# Designing a nanobody against a Nitrososphaera output domain-containing protein

The target is a Nitrososphaera output domain-containing protein: MVDAETLAEAILDSLKEIFGPPVFHSLMELIAEDYLGEMDARTAIIERPDLFERAFVGLLGEAGKKILADICEGLCAEFLLDENAADLKTGDLAECMAIIIPKS

The starting nanobody, numbered sequentially along its chain: QVQLVESGGGSVQAGGSLRLSCAASGYTFSDYASGWFRQAPGKEREGVAALYFGGSFTYYADSVKGRFTVSLDNAKNTVYLQMNSLKPEDTALYYCAAKDLSSAYGNLFDDADYWGQGTQVTVSA

Backbone model:
């Protein structure tokens, strides 16, 4: 069963792999400090994925948008068995998480 | 074809400054991470500073924060490392490196795609 905490960890793990640990930590710290107020990146992904995405894309531009879309595509492939549900084109982190997380 | 050519190395006394240059060709800064590594004799190579996405994000190792600044000049296709308040432990061979980020996998400091020849920086006590 996938919940928001599990997806947030998977998203953060993917970002860490893309940037490497030292760069990843520095990037998450900058995003939280400059764009998220006193909310850390993990909490933002869980509770305000719209805010996290806006901050991430605001800092990294089109590259940031592509990175998050690729992560979402990978999460859909990993956590969804129904490939029709996984063919939805989403450019929105909150929508991606909503598709993957069961409603019950 | 990506090529990287460093210059600007030399000898200075502690407290001094140097600026390294890395003339880059064959890529755009927005598609690549560009950065600097160093390797002191008998030590492992370490990442020093990096510039991502044409300068939107920069990274510094803890040992150089506040002293070193990475920057770029798009008109000259050149990445710079400004090194201030130099210490003897900064003595090393400094390399420019680049990583293609178009695939979104791997990272500069573990898996750089391209390397320069290196330029020596020596800091006397």
């Amino acid at each position: 069963m996938v919940d928001a905490e599990t997806l947030a960890e998977a998203i953060l793990d993917s970002l860490k792999e893309i940037f490497g640990p030292p760069v990843f930590h520095s990037l998450m710290e900058l995003i939280a400090e400059d764009y998220l107020g006193e909310m850390d990146a993990r909490t933002a992904i869980i509770e305000r994925p719209d805010l996290f995405e806006r901050a991430f894309v605001g800092l990294l531009g089109e590259a940031g948008k592509k990175i998050l879309a690729d992560i979402c595509e990978g999460l859909c492939a990993e956590f969804l068995l129904d490939e029709n549900a996984a063919d939805l084109k989403t450019g929105d982190l909150a929508e991606c998480m909503a598709i993957i997380i069961p409603k019950s | 074809q990506v090529q990287l050519v460093e210059s600007g190395g030399g000898s200075v006394q502690a407290g001094g400054s140097l600026r390294l240059s890395c003339a880059a060709s064959g890529y755009t800064f927005s598609d690549y991470a560009s950065g600097w590594f160093r390797q002191a004799p008998g030590k492992e190579r370490e990442g020093v500073a990096a510039l991502y996405f044409g300068g939107s994000f920069t990274y510094y190792a803890d040992s150089v924060k506040g002293r070193f600044t990475v920057s770029l000049d798009n008109a000259k296709n050149t990445v710079y490392l400004q090194m201030n308040s130099l210490k003897p432990e900064d003595t090393a061979l400094y390399y420019c490196a680049a990583k293609d980020l178009s695939s979104a996998y791997g990272n500069l400091f573990d898996d750089a795609d391209y390397w320069g020849q290196g330029t020596q920086v020596t800091v006397s006590a």

Every structure and binding outcome here is computed, not measured.

## Design 1

Is Y52V/F57L/Y59M likely to make the binder stickier? No, it is predicted to be far less sticky. In the parent, these CDR2 aromatics cover the target's Phe19 and a helical stretch from Pro22 to Leu30. The variant has no reliable pose, perhaps because aliphatic side chains cover this surface less well.

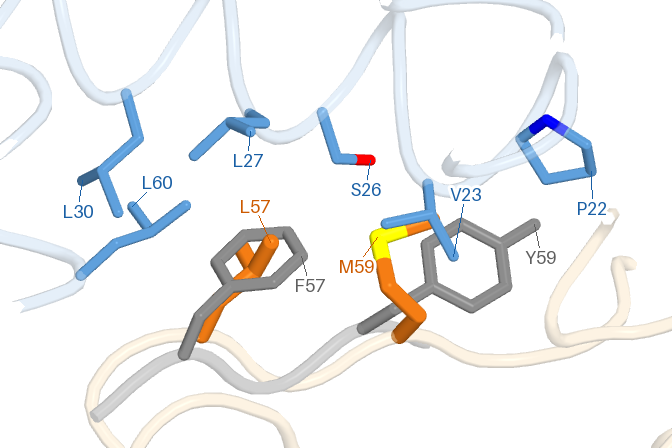
F57L and Y59M near target Pro22, Val23, Ser26, Leu27 and Leu30, with old side chains gray, new ones orange and target residues blue. These views use one predicted model apiece and draw its polar contacts as dashes; the description keeps to bonds found in a majority of the models.

## Design 2

Is the Y59F/A104V/G106D variant a weaker or stronger partner? Weaker, the prediction says. Binder Tyr59, which lies against target Pro22, Val23 and Ser26, loses its hydroxyl, while CDR3 position 106 gains a negative charge near target Glu17. Either might hurt, but the pose is too uncertain to tell.

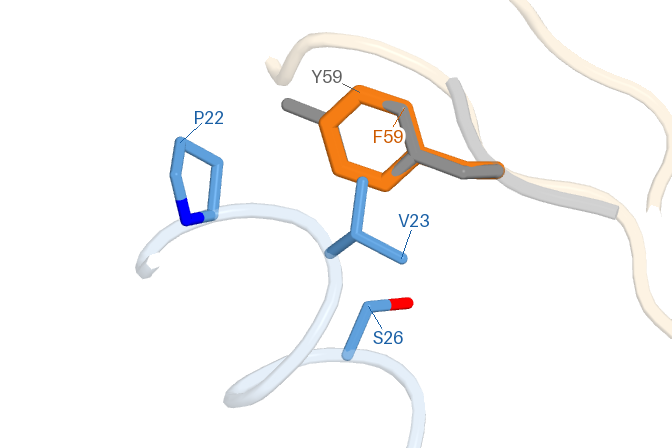
Y59F beside target Pro22, Val23 and Ser26.

## Design 3

How does F53R/Y59D affect the bound state? It is predicted to be greatly destabilised. The parent's Phe53 sits among the target's nonpolar Phe19, Leu60, Ala63 and Ile67. No dependable pose emerges, plausibly because both mutations put charges where rings shielded greasy surface.

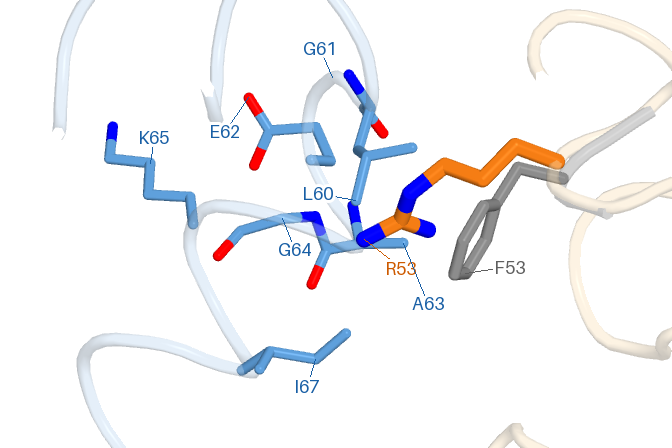
F53R laid onto the parent's pose, near target Leu60, Ala63 and Ile67.

## Design 4

Should A104L/D110E/D111N make the binder stickier? No, predicted binding is about unchanged. None of these CDR3 residues steadily touches the target in the parent. Leu104 now reaches target Ile18 and Asp70 without evident benefit, while binder Glu110 and Asn111 make no lasting contact.

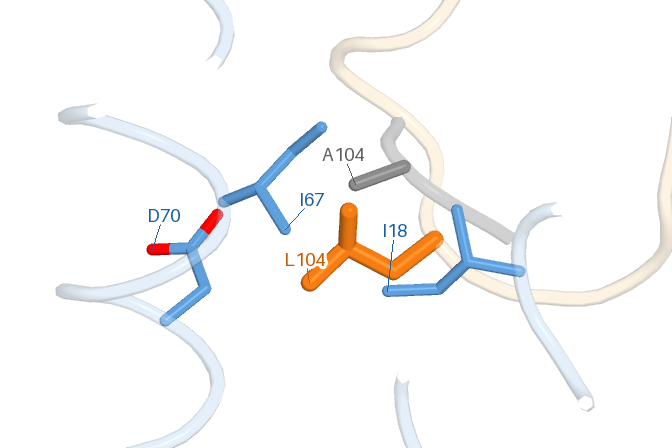
A104L near target Ile18, Ile67 and Asp70.

## Design 5

Does A104L/G106Y give a weaker or stronger partner? A far stronger one in the model, and it becomes the parent. Binder Gly106 only grazed target Glu17 and Ile18, whereas Tyr106 nestles against Ile18, Phe19 and Ile67. The backbones of binder Tyr106 and Asn107 both hydrogen-bond to the backbone of target Ile18, and binder Leu104 touches target Asp70.

Since A104L brought no apparent gain in design 4, the likelier contributor is the new ring covering a hydrophobic patch, though it is not tested alone.

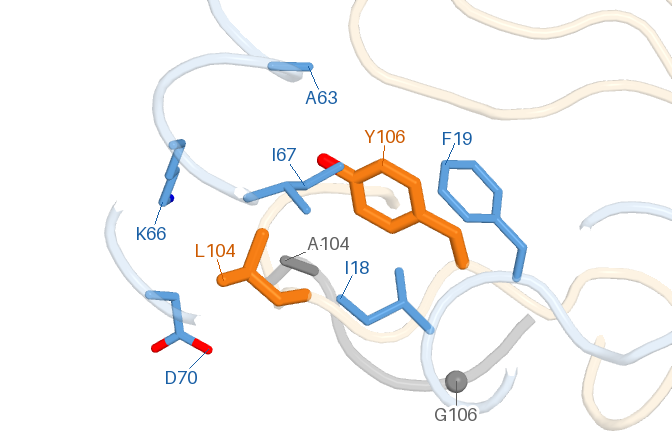
G106Y and A104L near target Ile18, Phe19, Ile67 and Asp70, with the old binder laid onto the new pose.

## Design 6

What does Y52D/Y59L/Y105N do to the bound state? It sharply destabilises it in the prediction, leaving no trustworthy pose. Binder Tyr52 and Tyr59 both bordered target Val23, while Tyr105 brushed Glu17 and Ile18. Trading these rings away, one for a charge, probably spoils the nonpolar fit.

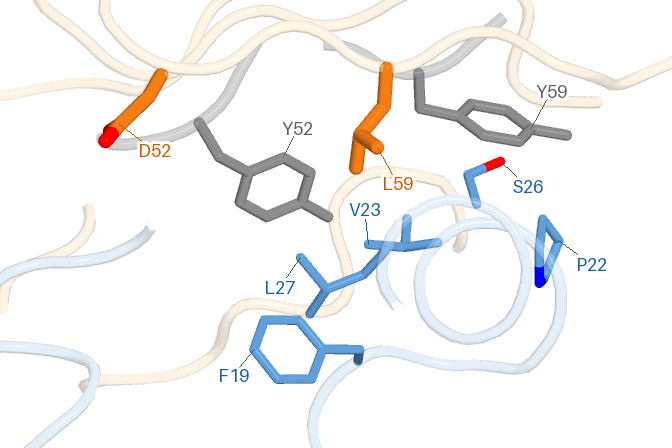
Y59L and Y52D around target Phe19, Pro22, Val23 and Ser26.

## Design 7

Is L104G/F109L/D110E likely to add stickiness? Yes, predicted binding improves, and this becomes the parent. Binder position 104 leaves target Asp70 and just skims Ile18. Leu109 touches target Pro22 as well as the Val23 that phenylalanine reached, and Glu110 now rests on target Gly20 and Pro21.

Binder Tyr105 also settles against target Glu17 and Ile18, while Asn107 gives up packing on Phe19 and Gly20. Glycine's flexibility may help the loop reseat, but no single mutation can be credited.

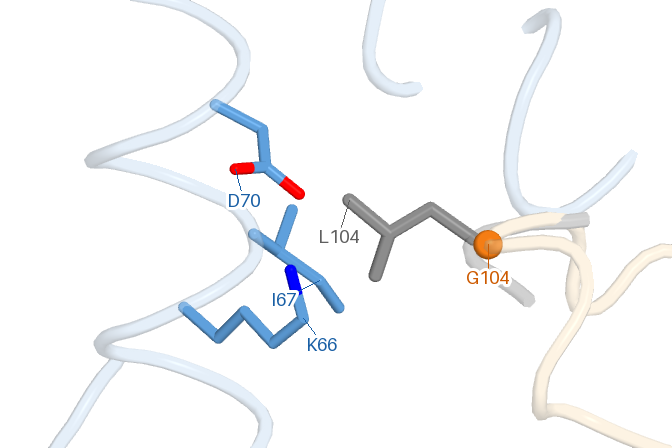
L104G near target Lys66, Ile67 and Asp70.

## Design 8

Is the S56T/Y105W variant weaker or stronger? Neither, by prediction. Binder Thr56 leans on target Leu59, which serine hardly reached, and Trp105 meets the same target Glu17 and Ile18 as tyrosine. The added bulk seems tolerated but unrewarded.

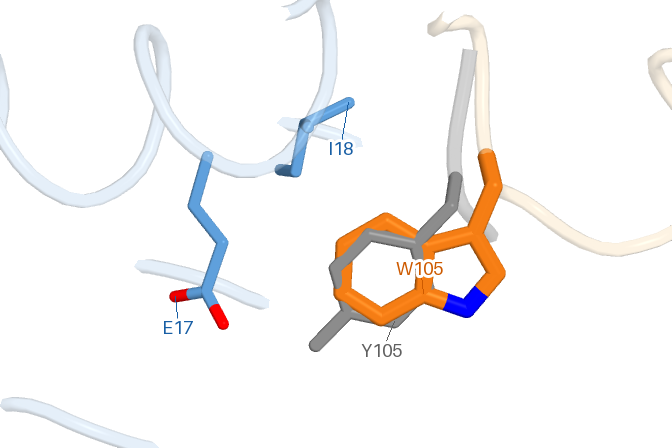
Y105W beside target Glu17 and Ile18.

## Design 9

How does the bound state respond to Y52F/Y105W/Y106G? It is heavily destabilised in the model. Binder position 106 loses its backbone hydrogen bond to target Ile18 and its packing on Ile18, Phe19 and Ile67, probably the main cost. Binder Trp105 shifts toward target Lys66 and Ile67 and hydrogen-bonds to Asp70, and binder Phe52 adds target Phe19, but these gains do not compensate.

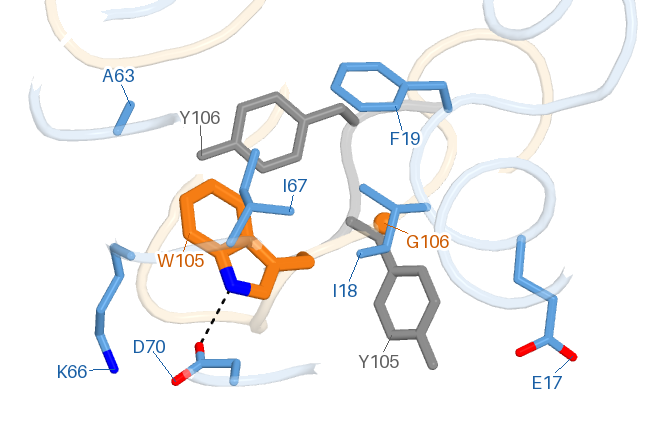
Y105W and Y106G near target Ile18, Phe19, Lys66, Ile67 and Asp70.

## Design 10

Would N107Y/L109A make the binder stickier? No, it is expected to be much less sticky, and its pose is unresolved. The parent's Asn107 bonds to target Ile18 through its backbone, and Leu109 covers target Pro22 and Val23. Tyrosine may crowd the loop, and alanine may be too short to provide that cover.

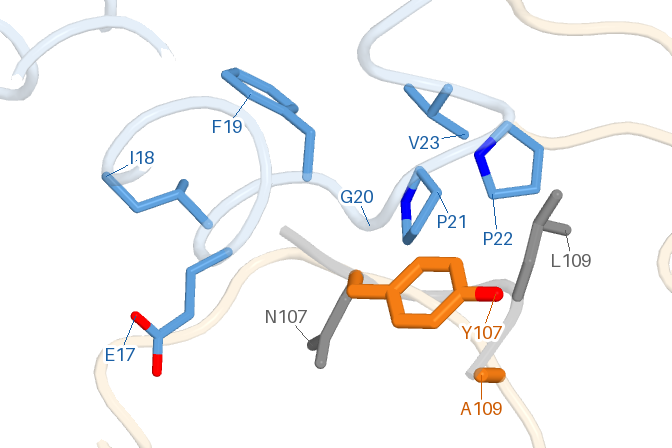
N107Y and L109A along target Glu17 to Val23.

## Design 11

Is Y106G/N107G a weaker or stronger partner? Much weaker, as computed. Binder Gly106 keeps the backbone hydrogen bond to target Ile18 but loses the ring's packing, and Gly107 loses its own bond to Ile18. The surviving bond is apparently not enough, and adjacent glycines may also leave the loop too floppy.

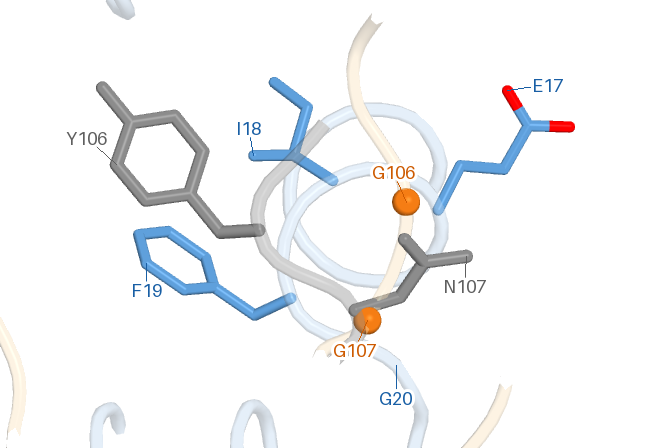
Y106G and N107G beside target Glu17 to Gly20, with the old binder laid onto the new pose.

## Design 12

What is the impact of G104F/Y105W on the bound state? A large predicted destabilisation. Binder Phe104 reaches target Ile18 and Asp70, Trp105 keeps the contacts of tyrosine, and Glu110 slips off target Gly20. Y105W seemed harmless in design 8, so suspicion falls on Phe104 or the pairing of two large rings. The contacts alone do not explain so large a drop.

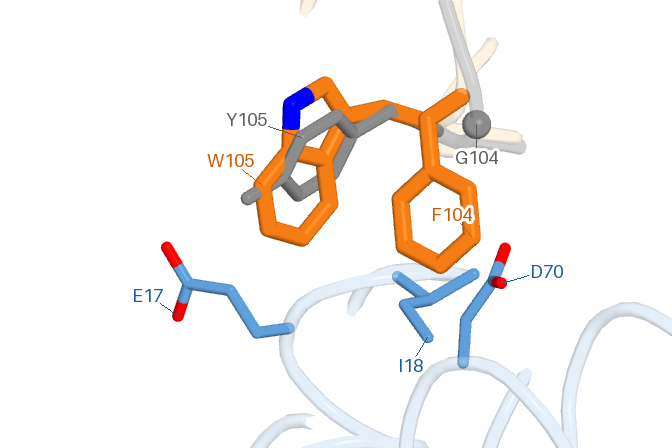
Y105W and G104F near target Glu17, Ile18 and Asp70.

## Design 13

Is F57Y/Y59W/Y106E likely to be stickier? No, modelled binding falls steeply. Binder Tyr57 and Trp59 gain hydrogen bonds to the target backbone at Leu27 and Pro22 respectively, though Trp59 leaves Ser26. Binder Glu106 abandons the hydrophobic patch, and both backbone bonds to target Ile18 disappear. A carboxylate is probably a poor substitute for the ring there.

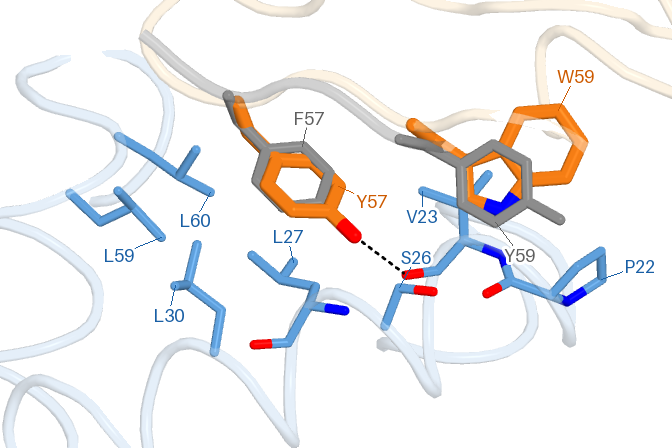
F57Y and Y59W near target Pro22, Val23, Ser26, Leu27 and Leu30.

## Design 14

Does F53Y/Y59H/N107L make a weaker or stronger partner? A far weaker one is predicted. The mutations add polarity at binder Phe53, next to target Leu60 and Ala63, shrink the ring beside target Pro22, and replace the asparagine near target Ile18. Without a credible pose, the cause stays open.

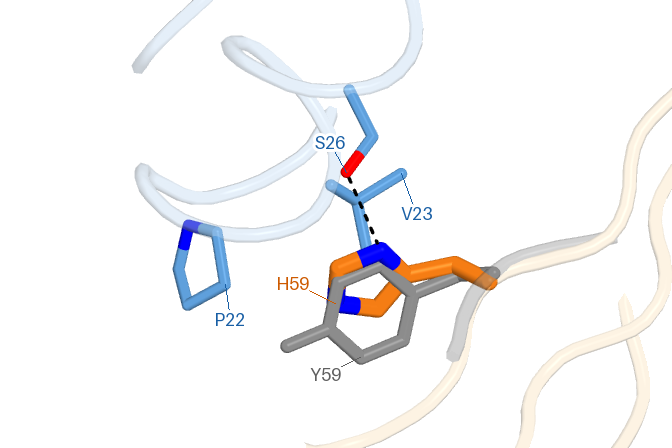
Y59H beside target Pro22, Val23 and Ser26.

## Design 15

How does F57Y/E110Y alter the bound state? The model has it strongly destabilised. Binder Tyr57 hydrogen-bonds to target Ser26 and keeps Leu27 and Leu30, but loses Val23. Tyr110 fails to replace glutamate's contacts with target Gly20 and Pro21, and binder Leu109 comes off Pro22. The lost packing seems to outweigh the new bond.

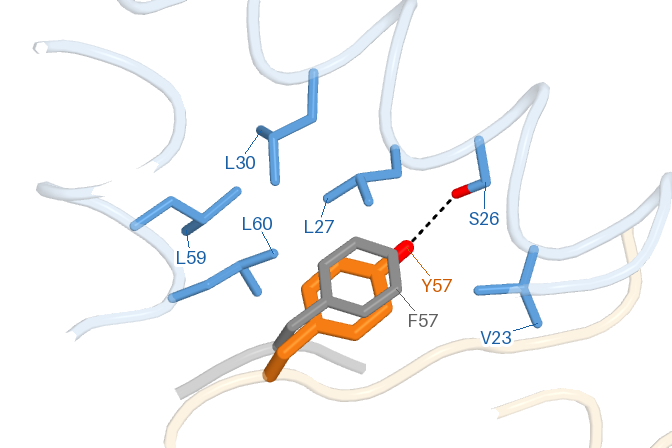
F57Y near target Val23, Ser26, Leu27 and Leu30.

## Design 16

Might S56T/Y59L/L109Q increase stickiness? No, the binder is predicted to be far less sticky and cannot be placed reliably. S56T seemed tolerated in design 8, which points toward binder positions 59 and 109. Both covered target Pro22 and Val23, and now one lacks its ring and the other is polar.

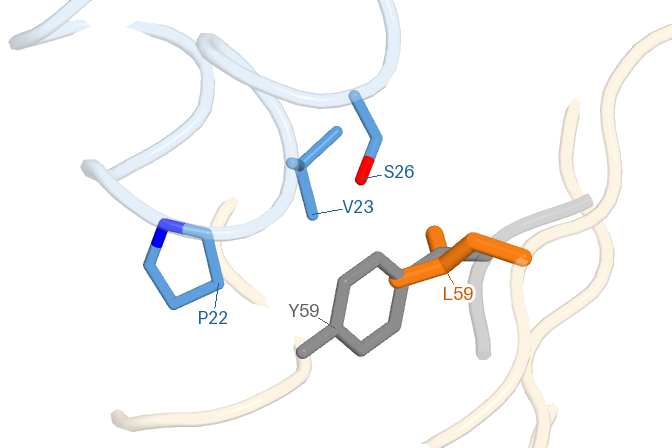
Y59L beside target Pro22, Val23 and Ser26.

## Design 17

Is the Y52F/F53W/G104N variant weaker or stronger? Considerably weaker, by prediction. Binder Phe52 still touches target Val23, and Trp53 adds target Phe19 to Leu60 and Ala63. Binder Asn104 hydrogen-bonds to target Lys66 and Asp70, but Tyr105 leaves target Glu17 and Ile18, and Glu110 leaves Gly20. The new contacts may come at the cost of CDR3's earlier fit.

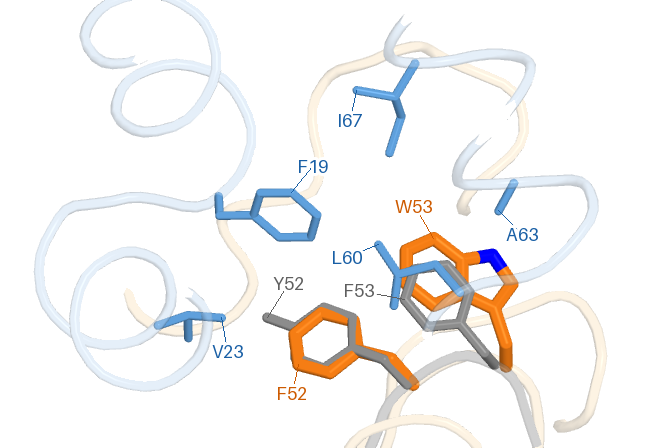
F53W and Y52F near target Phe19, Val23, Leu60 and Ala63.

## Design 18

What happens to the bound state with F53V/Y59F/Y105I? It is severely destabilised in the prediction, with no convincing pose. The binder loses the rings that met target Leu60 and Ala63 on one side and Glu17 and Ile18 on the other, plus its Tyr59 hydroxyl. Shorter, branched side chains may not span those gaps.

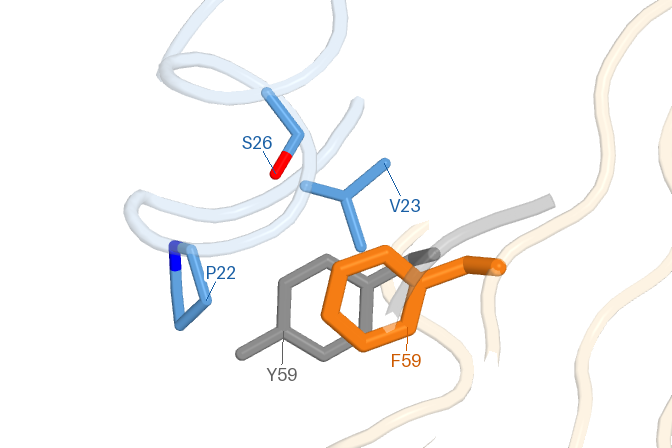
Y59F near target Pro22, Val23 and Ser26.

## The best design

Design 7 is the best overall, carrying A104G/G106Y/F109L/D110E relative to the start: QVQLVESGGGSVQAGGSLRLSCAASGYTFSDYASGWFRQAPGKEREGVAALYFGGSFTYYADSVKGRFTVSLDNAKNTVYLQMNSLKPEDTALYYCAAKDLSSGYYNLLEDADYWGQGTQVTVSA

Its predicted binding is far better than that of the starting nanobody, although the modelled interface is only moderately certain.

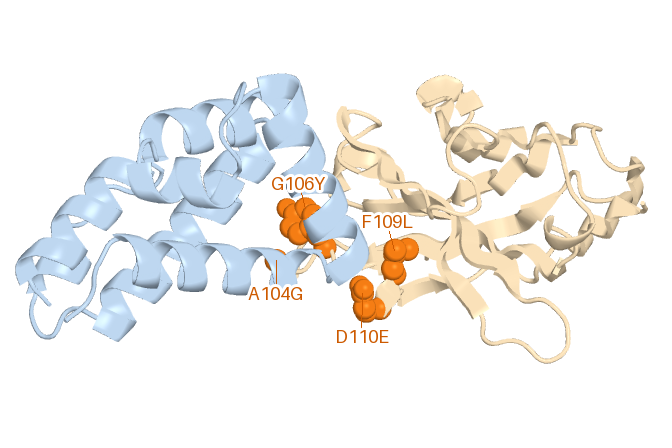
The final complex, with the target pale blue, the binder pale orange and side chains that differ from the start as orange spheres.

## What this target wants

The predictions favor aromatic cover of a largely nonpolar helical surface. In CDR2, that means Tyr52 on target Val23, Phe53 on Leu60 and Ala63, Phe57 on Val23, Ser26, Leu27 and Leu30, and Tyr59 on Pro22, Val23 and Ser26. Every design altering one of these binder residues fares worse, even with conservative swaps, though always alongside other mutations.

In CDR3, they favor Tyr106 against target Ile18, Phe19 and Ile67, with the backbones of binder residues 106 and 107 hydrogen-bonded to Ile18. The preferred supporting set is a flexible Gly104, tyrosine or tryptophan at 105 beside target Glu17 and Ile18, a nonpolar Leu109 on target Pro22 and Val23, and Glu110 on target Gly20 and Pro21.

They disfavor putting charges or small side chains in place of the interface rings, and gaining peripheral hydrogen bonds at the expense of existing packing.